The target was a transcriptional regulator from Blautia.

Target sequence: MKDKRCGEKINQRRKEKGLKVEELADLCHIRPGYMRQILSGNVPSLSVLVNICRVLNITTDYIFEITDEGGKDEQIISRINKLTPKQKDLLLHLLDSFNEFDQGDI

Starting antibody Fv, with each chain numbered sequentially: VH: QVQLVESGGGLVKPGGSLRLSCAASGFTFSSVSMNWVRQAPGKGLEWVGRIYTKAVSYTTDHAAPVKGRFAISRDDSENTLYLQMNSLKTEDTAVYYCTTLLLTGSGNTFSYSMVWGQGTMVTVSS VL: DIQMTQSPSSLSASVGDRVTITCRAGQSVYSGLNWYQQKPGKAPKLLIYAISNLQSGVPSRFSGSGSGTDFTLTISSLQREDFATYYCQQTLGPWSFGGGTKVEIK

Computed backbone of the complex, before any changes:
Amino acid sequence: MKDKRCGEKINQRRKEKGLKVEELADLCHIRPGYMRQILSGNVPSLSVLVNICRVLNITTDYIFEITDEGGKDEQIISRINKLTPKQKDLLLHLLDSFNEFDQGDI
Amino acid sequence: QVQLVESGGGLVKPGGSLRLSCAASGFTFSSVSMNWVRQAPGKGLEWVGRIYTKAVSYTTDHAAPVKGRFAISRDDSENTLYLQMNSLKTEDTAVYYCTTLLLTGSGNTFSYSMVWGQGTMVTVSS
Amino acid sequence: DIQMTQSPSSLSASVGDRVTITCRAGQSVYSGLNWYQQKPGKAPKLLIYAISNLQSGVPSRFSGSGSGTDFTLTISSLQREDFATYYCQQTLGPWSFGGGTKVEIK
Repeated sequence: MKDKRCGEKINQRRKEKGLKVEELADLCHIRPGYMRQILSGNVPSLSVLVNICRVLNITTDYIFEITDEGGKDEQIISRINKLTPKQKDLLLHLLDSFNEFDQGDI
Repeated sequence: QVQLVESGGGLVKPGGSLRLSCAASGFTFSSVSMNWVRQAPGKGLEWVGRIYTKAVSYTTDHAAPVKGRFAISRDDSENTLYLQMNSLKTEDTAVYYCTTLLLTGSGNTFSYSMVWGQGTMVTVSS
Repeated sequence: DIQMTQSPSSLSASVGDRVTITCRAGQSVYSGLNWYQQKPGKAPKLLIYAISNLQSGVPSRFSGSGSGTDFTLTISSLQREDFATYYCQQTLGPWSFGGGTKVEIK
């Protein structure tokens, strides 16, 4: 399986950490050649990916560019995570208003 | 607790064979490559070889003096590393250690450690 | 295979002395350089990993320095328990060790 975005994200973080490909491969218990394949777009097995993420201090969401393209709840949660504290306070007041309307007063 | 325990050492004549075992506990054995390192009496440390994980098809590397004579294998279901030694020479007389790198921890900090067994003695003598 | 040349092969020192041990790699090993202490009948004990990082539980009188191909282990004030043999190790690809330095009581 190939995913150039996966390899590009891993390689970008590797460079930010100042690790050579050979050093990253050693820390992840794989051959340098396999690491180069991963960096060129081969998606690693889960066990290798977990080791890479631990060494580079990144998440699988970051690597696979997992987005909030799911259902409405997931889209709302993703947008909430981007809000400032003040914007979150305003959202909470809005939600409280919805609860008051849903109490059957109408 | 993290632990490696070697066994199977003993006395063998030149040209003979011997199989060493290394039992692992306290960590995810299947996630790490494993190494054999030996030390002849009164001498320094010498890397013997490595076996990688299933993710890279259990490929192996060997030091030149043992290539073609020694074979490294592992059984992930039994958490055990093996060293099959064939065509033994007196120069192979040594204490044999199994060892690996472990990274533990989370976030921005790692705990880097090297896990070593206590070693098993192999004597190749007439 | 990367040759590791360690010097001196032995030295005699007194308690309180500053001890310096050097290790030279035949080619760059980046940060893949460890130092071990070994006492008779025991497995090697990791002192320093990645050139200069002190392993947990190792006294602060031990320090590592260097870069590329030239590395140094320093014991700032030798203690009675420090009389042992010391090894450098490069960790990239096939491992290799220095020939060892035996530190003996004078």

All structures and binding effects described here were computed rather than measured, so however plausible, they remain predictions.

The first variant carried light T91S, in CDR-L3, where the threonine only grazed target D26. Predicted affinity fell, and the starting design remained the parent. Serine was just as marginal at D26, while heavy L101 lost its packing against target H29 and heavy L103 lost its packing against target L27. The threonine's methyl group may have helped support the neighbouring CDR-H3 loop.

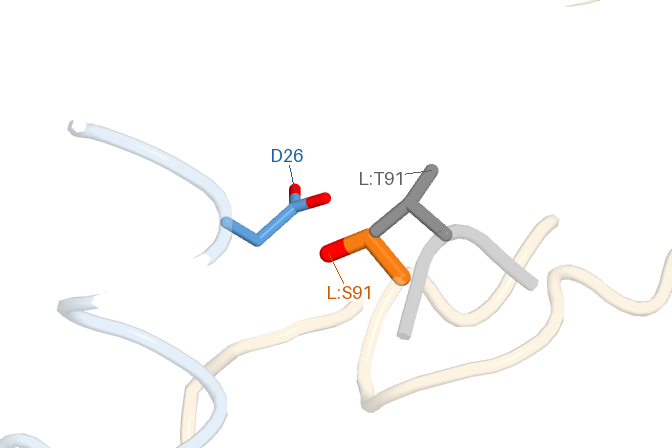
Light T91S near target D26, with the old side chain in gray, the new one in orange and the target in blue. In every panel, a dashed line is a polar contact in that particular model; the text goes by what most predictions agree on, which may be fewer bonds.

Heavy T100N changed a CDR-H3 threonine that lay just within reach of target H29. This variant was expected to be a much weaker binder. No reliable bound arrangement emerged, so there were no new contacts to explain the result. One possibility was that the loop needed the β-branched threonine to hold its shape.

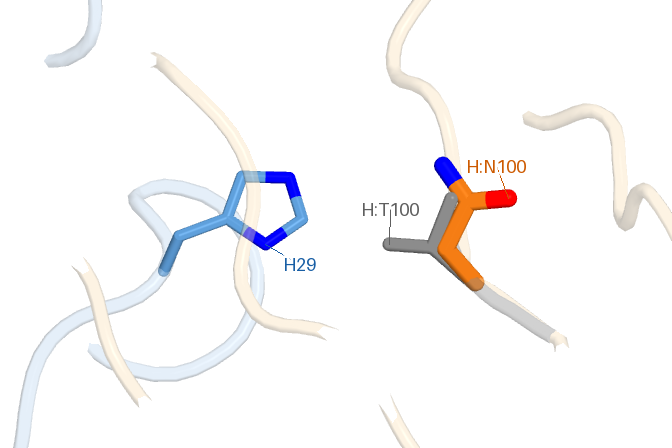
Heavy T100N overlaid on the parent's pose, next to target H29.

Heavy S33D replaced a CDR-H1 serine that rested against target H29 and hydrogen-bonded to it through both backbone and side chain. Predicted affinity fell steeply, and the antibody could not be placed on the target with confidence. A small hydroxyl probably suited this close fit, where aspartate would have added both bulk and a charge that is costly to bury.

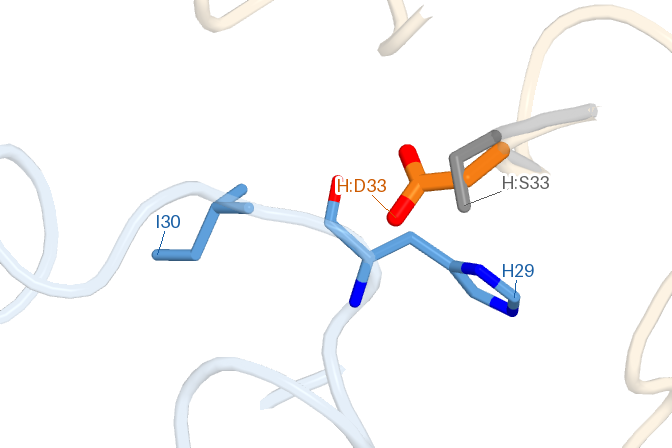
Heavy S33D overlaid on the parent's pose, with target H29 and I30.

Light L92S altered a CDR-L3 leucine that lay against target E22 and E23. The modelled interface improved, and this variant became the parent. Serine stayed in contact with E23 and added a hydrogen bond to it, suggesting that a small polar group suited this acidic patch better than a hydrocarbon did. Elsewhere, heavy R50 gained a salt bridge with target D26, and heavy T59 and L103 settled against target R31 and R54, respectively. In exchange, hydrogen bonds from heavy T60 to target R31 and from heavy N108 to target N57 were lost, as was the contact of heavy L103 with target L27.

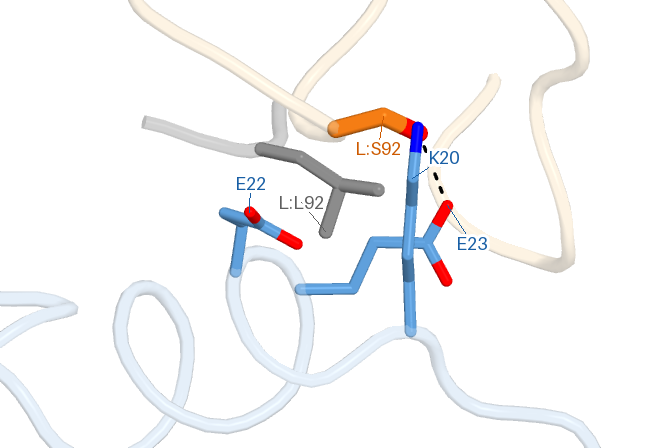
Light L92S with target K20, E22 and E23, the old binder overlaid on the new pose.

In CDR-H2, heavy V56D replaced a valine that leaned on target Y34. Predicted affinity rose, and the mutation joined light L92S in the parent. Aspartate kept the Y34 contact and engaged target R31 through packing, a salt bridge and a hydrogen bond to its backbone. Heavy D61 gave up its own salt bridge to R31, while heavy L103 gained contact with target N51 and a backbone hydrogen bond to target R54. The likely benefit was a carboxylate placed to meet both the charge and the backbone of R31.

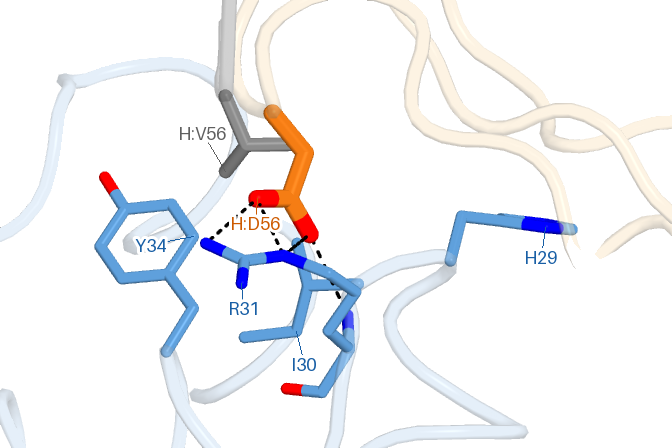
Heavy V56D among target H29, I30, R31 and Y34.

Heavy L103I changed the branching of a CDR-H3 leucine that touched target N51, R54 and V55 and made a backbone hydrogen bond to R54. Predicted affinity stayed about level, so the parent was kept. Isoleucine lay against target L27 and R54, without the hydrogen bond. Heavy L101 and F110 lost their packing against target H29 and L27, respectively, and heavy N108 lost a backbone hydrogen bond to target N57. The contacts did not explain why these losses cost so little.

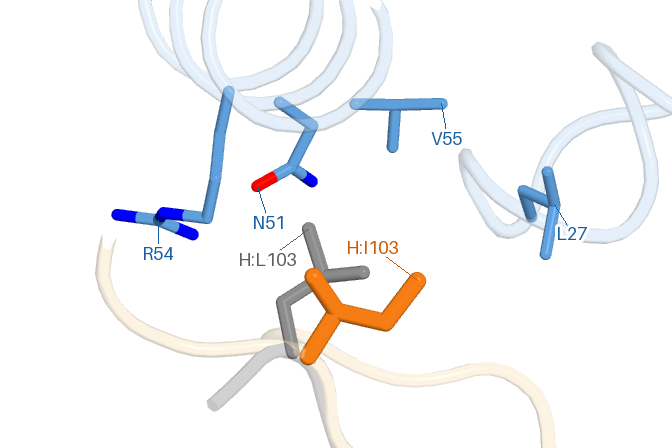
Heavy L103I with target L27, N51, R54 and V55.

Further along CDR-H3, heavy S106E put a charge where serine had made no consistent contact with the target. The modelled interface was essentially unchanged, and the mutation was not retained. Glutamate found no lasting partner either, probably because the position faced solvent.

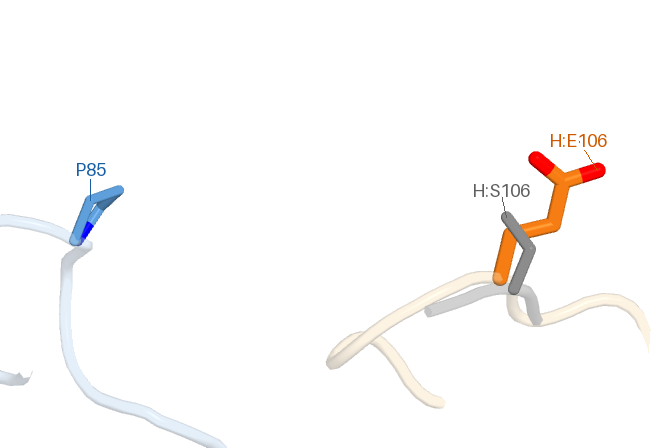
Heavy S106E, shown with target P85.

Light S92L restored the original leucine in place of the serine that touched and hydrogen-bonded to target E23. The variant was expected to be a weaker binder, so serine stayed. Leucine again lay against target E22 and E23 without the hydrogen bond. The salt bridge from heavy R50 to target D26 disappeared, and heavy L103 lost its contact with target N51 and its hydrogen bond to target R54. New contacts from light Y30 and S31 to E23, and from heavy F110 to R54, evidently did not compensate. Because the D26 salt bridge came and went with the serine, part of its benefit may have been indirect.

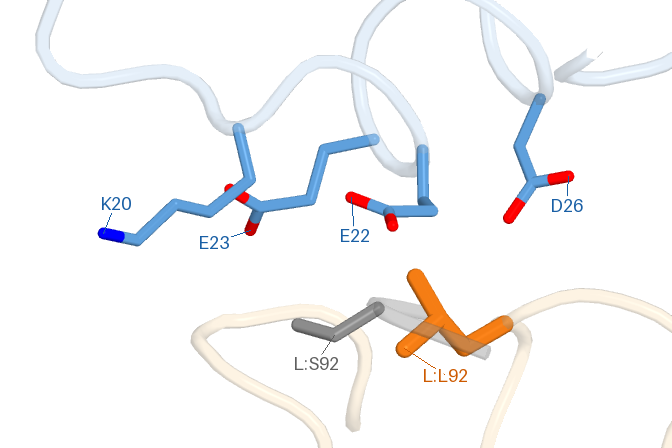
Light S92L beside target K20, E22, E23 and D26.

Heavy D56E lengthened the aspartate that paired with target R31 and touched target Y34. There was little change in predicted affinity, and the parent kept its aspartate. Glutamate preserved the salt bridge, the hydrogen bond to the R31 backbone and the packing, and also reached target I30. The site appeared to accept a carboxylate on either length of side chain.

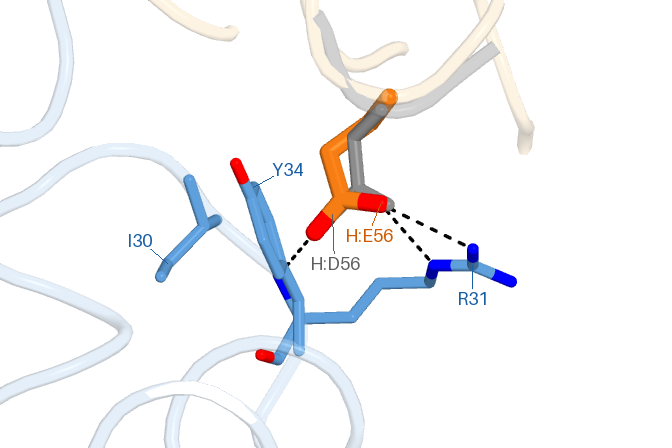
Heavy D56E with target I30, R31 and Y34.

Heavy D56W exchanged the same aspartate, with its links to target R31 and Y34, for a large aromatic residue. The result was a large fall in predicted affinity. No dependable model of the complex was obtained, but tryptophan could not have supplied the salt bridge, and its bulk may also have crowded the site.

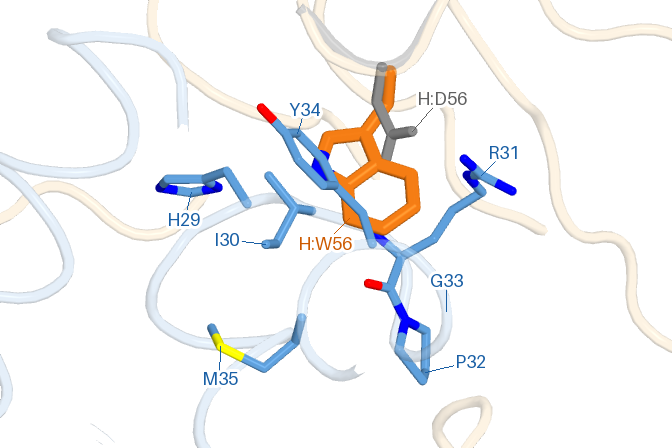
Heavy D56W overlaid on the parent's pose, with target residues H29 through M35.

Heavy L101V shortened a CDR-H3 leucine that nestled against target L27 and H29 and made a backbone hydrogen bond to H29. The modelled interface deteriorated. Valine kept only the hydrogen bond, and nearby heavy L103 lost its packing against target N51 and R54. The leucine's extra reach was probably needed to fill the space beside L27 and H29.

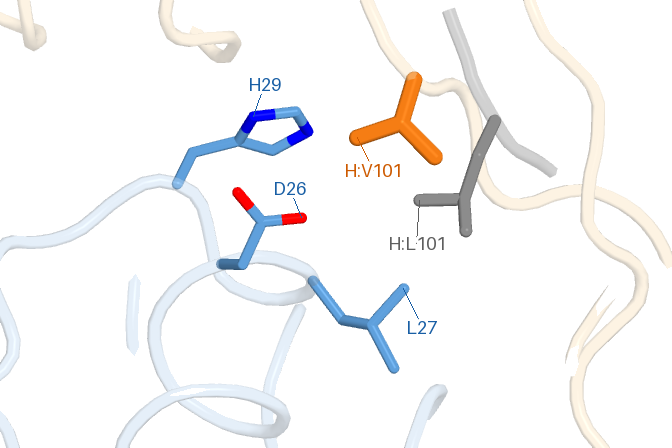
Heavy L101V near target D26, L27 and H29.

With heavy T53K, lysine replaced a CDR-H2 threonine that only brushed target H29. A weaker binder was predicted. Lysine made fuller contact with H29, but heavy D56 lost its contact with target Y34. The long, positively charged side chain may have disturbed the loop that presented D56 to the target.

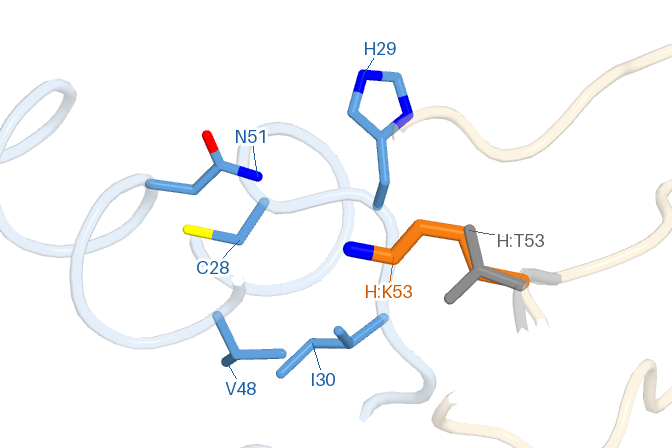
Heavy T53K with target C28, H29, I30, V48 and N51.

Heavy D56I put a branched hydrophobic residue in place of the aspartate that bonded to target R31 and rested against target Y34. The modelled interface deteriorated sharply. Isoleucine touched target I30 and Y34 but did not engage R31, which instead formed a hydrogen bond with the backbone of heavy T60 and a salt bridge with heavy D61, as in the starting design. Heavy L103 lost its contact with target N51, and heavy L103 and N108 lost their backbone hydrogen bonds to target R54 and N57. Since valine, isoleucine and tryptophan all fared worse than aspartate while glutamate matched it, the negative charge was the likeliest requirement here.

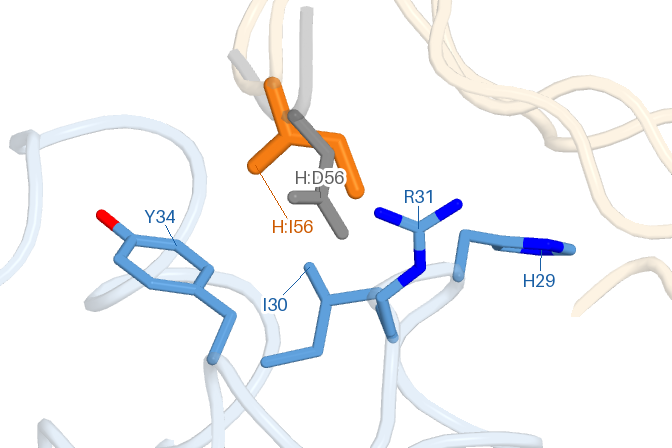
Heavy D56I among target H29, I30, R31 and Y34.

Heavy S31T added a methyl group to a CDR-H1 serine in glancing contact with target H29 and N51. The variant was expected to bind about as well as the parent and was not carried forward. Threonine made the same faint contacts, consistent with a peripheral position that had room to spare.

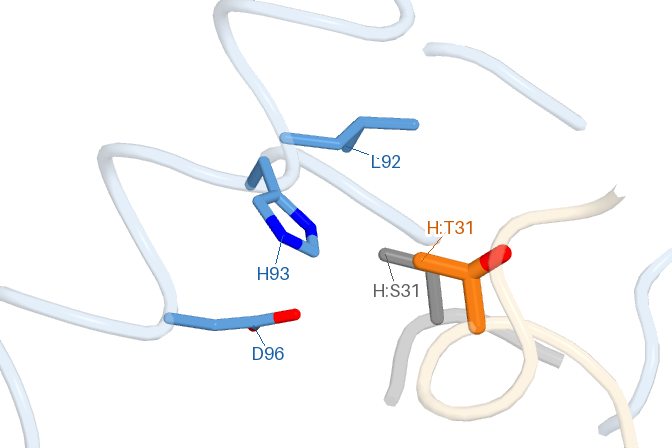
Heavy S31T, shown with target L92, H93 and D96.

Heavy N108L replaced a CDR-H3 asparagine whose backbone hydrogen-bonded to target N57. Predicted affinity held roughly steady, leaving the parent in place. Leucine made the same bond, presumably because a main-chain interaction depended little on the side chain.

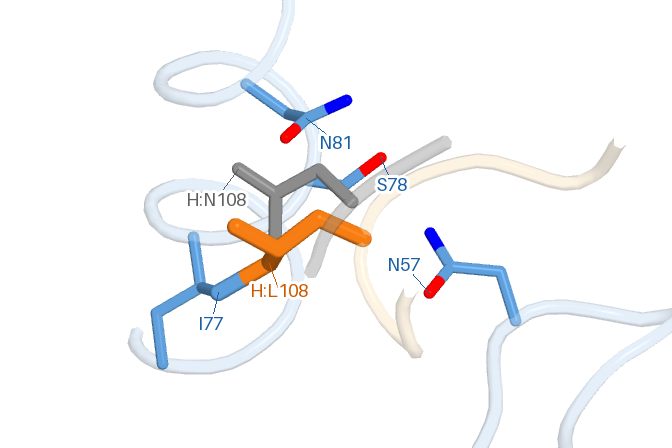
Heavy N108L with target N57, I77, S78 and N81, the old binder overlaid on the new pose.

Heavy Y52N replaced a CDR-H2 tyrosine that lay across target H29, I30 and R31. Predicted affinity fell. Asparagine touched only I30, which heavy D56 now also contacted, and a hydrogen bond from heavy S33 moved from the side chain of target H29 to its backbone. The broad aromatic ring probably covered this stretch in a way that a small amide could not.

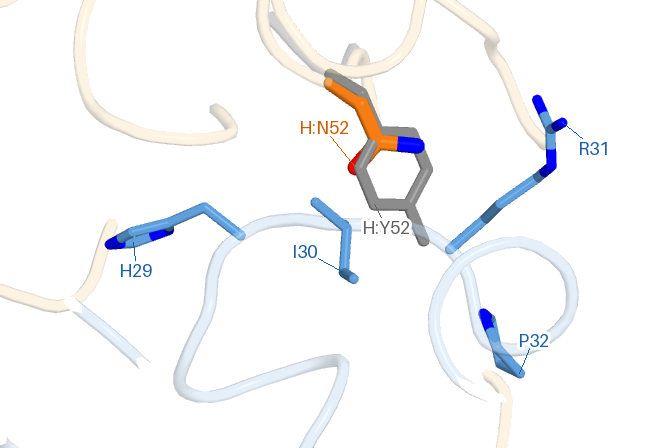
Heavy Y52N beside target H29, I30, R31 and P32.

The best design overall combined light L92S and heavy V56D. Its interface was modelled with confidence, and it was expected to be a much stronger binder than the starting design.

Final sequence: VH: QVQLVESGGGLVKPGGSLRLSCAASGFTFSSVSMNWVRQAPGKGLEWVGRIYTKADSYTTDHAAPVKGRFAISRDDSENTLYLQMNSLKTEDTAVYYCTTLLLTGSGNTFSYSMVWGQGTMVTVSS VL: DIQMTQSPSSLSASVGDRVTITCRAGQSVYSGLNWYQQKPGKAPKLLIYAISNLQSGVPSRFSGSGSGTDFTLTISSLQREDFATYYCQQTSGPWSFGGGTKVEIK

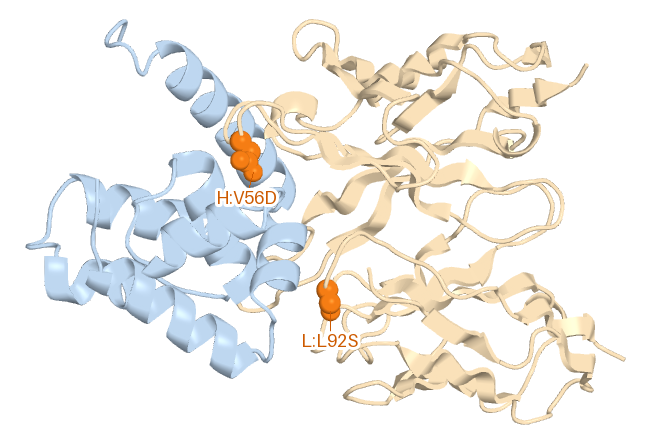
The whole final complex, with the target in pale blue, the binder in pale orange and the side chains that differ from the start as orange spheres.

The predictions favored a binder fitted closely around the target loop formed by H29, I30 and R31. That meant a small serine at heavy 33, an aromatic ring at heavy 52, aspartate or glutamate at heavy 56 to pair with R31, and leucine at heavy 101 to span target L27 and H29. At the acidic patch of target E22, E23 and D26, they favored serine over leucine at light 92, accompanied by a salt bridge from heavy R50 to D26. Heavy L103, F110 and Y112 supplied hydrophobic packing around target L27 and V55, and CDR-L1 hydrogen-bonded to target G18, K20 and E23, although of these binder residues only L103 was varied.

The predictions disfavored hydrophobic residues at heavy 56, aspartate at heavy 33, and the shorter side chains tried at heavy 52 and 101. They also favored keeping the threonines at light 91, heavy 53 and heavy 100, despite their scant contact with the target. Heavy 31, 103, 106 and 108 each tolerated the one mutation tried there, with no clear gain in predicted affinity.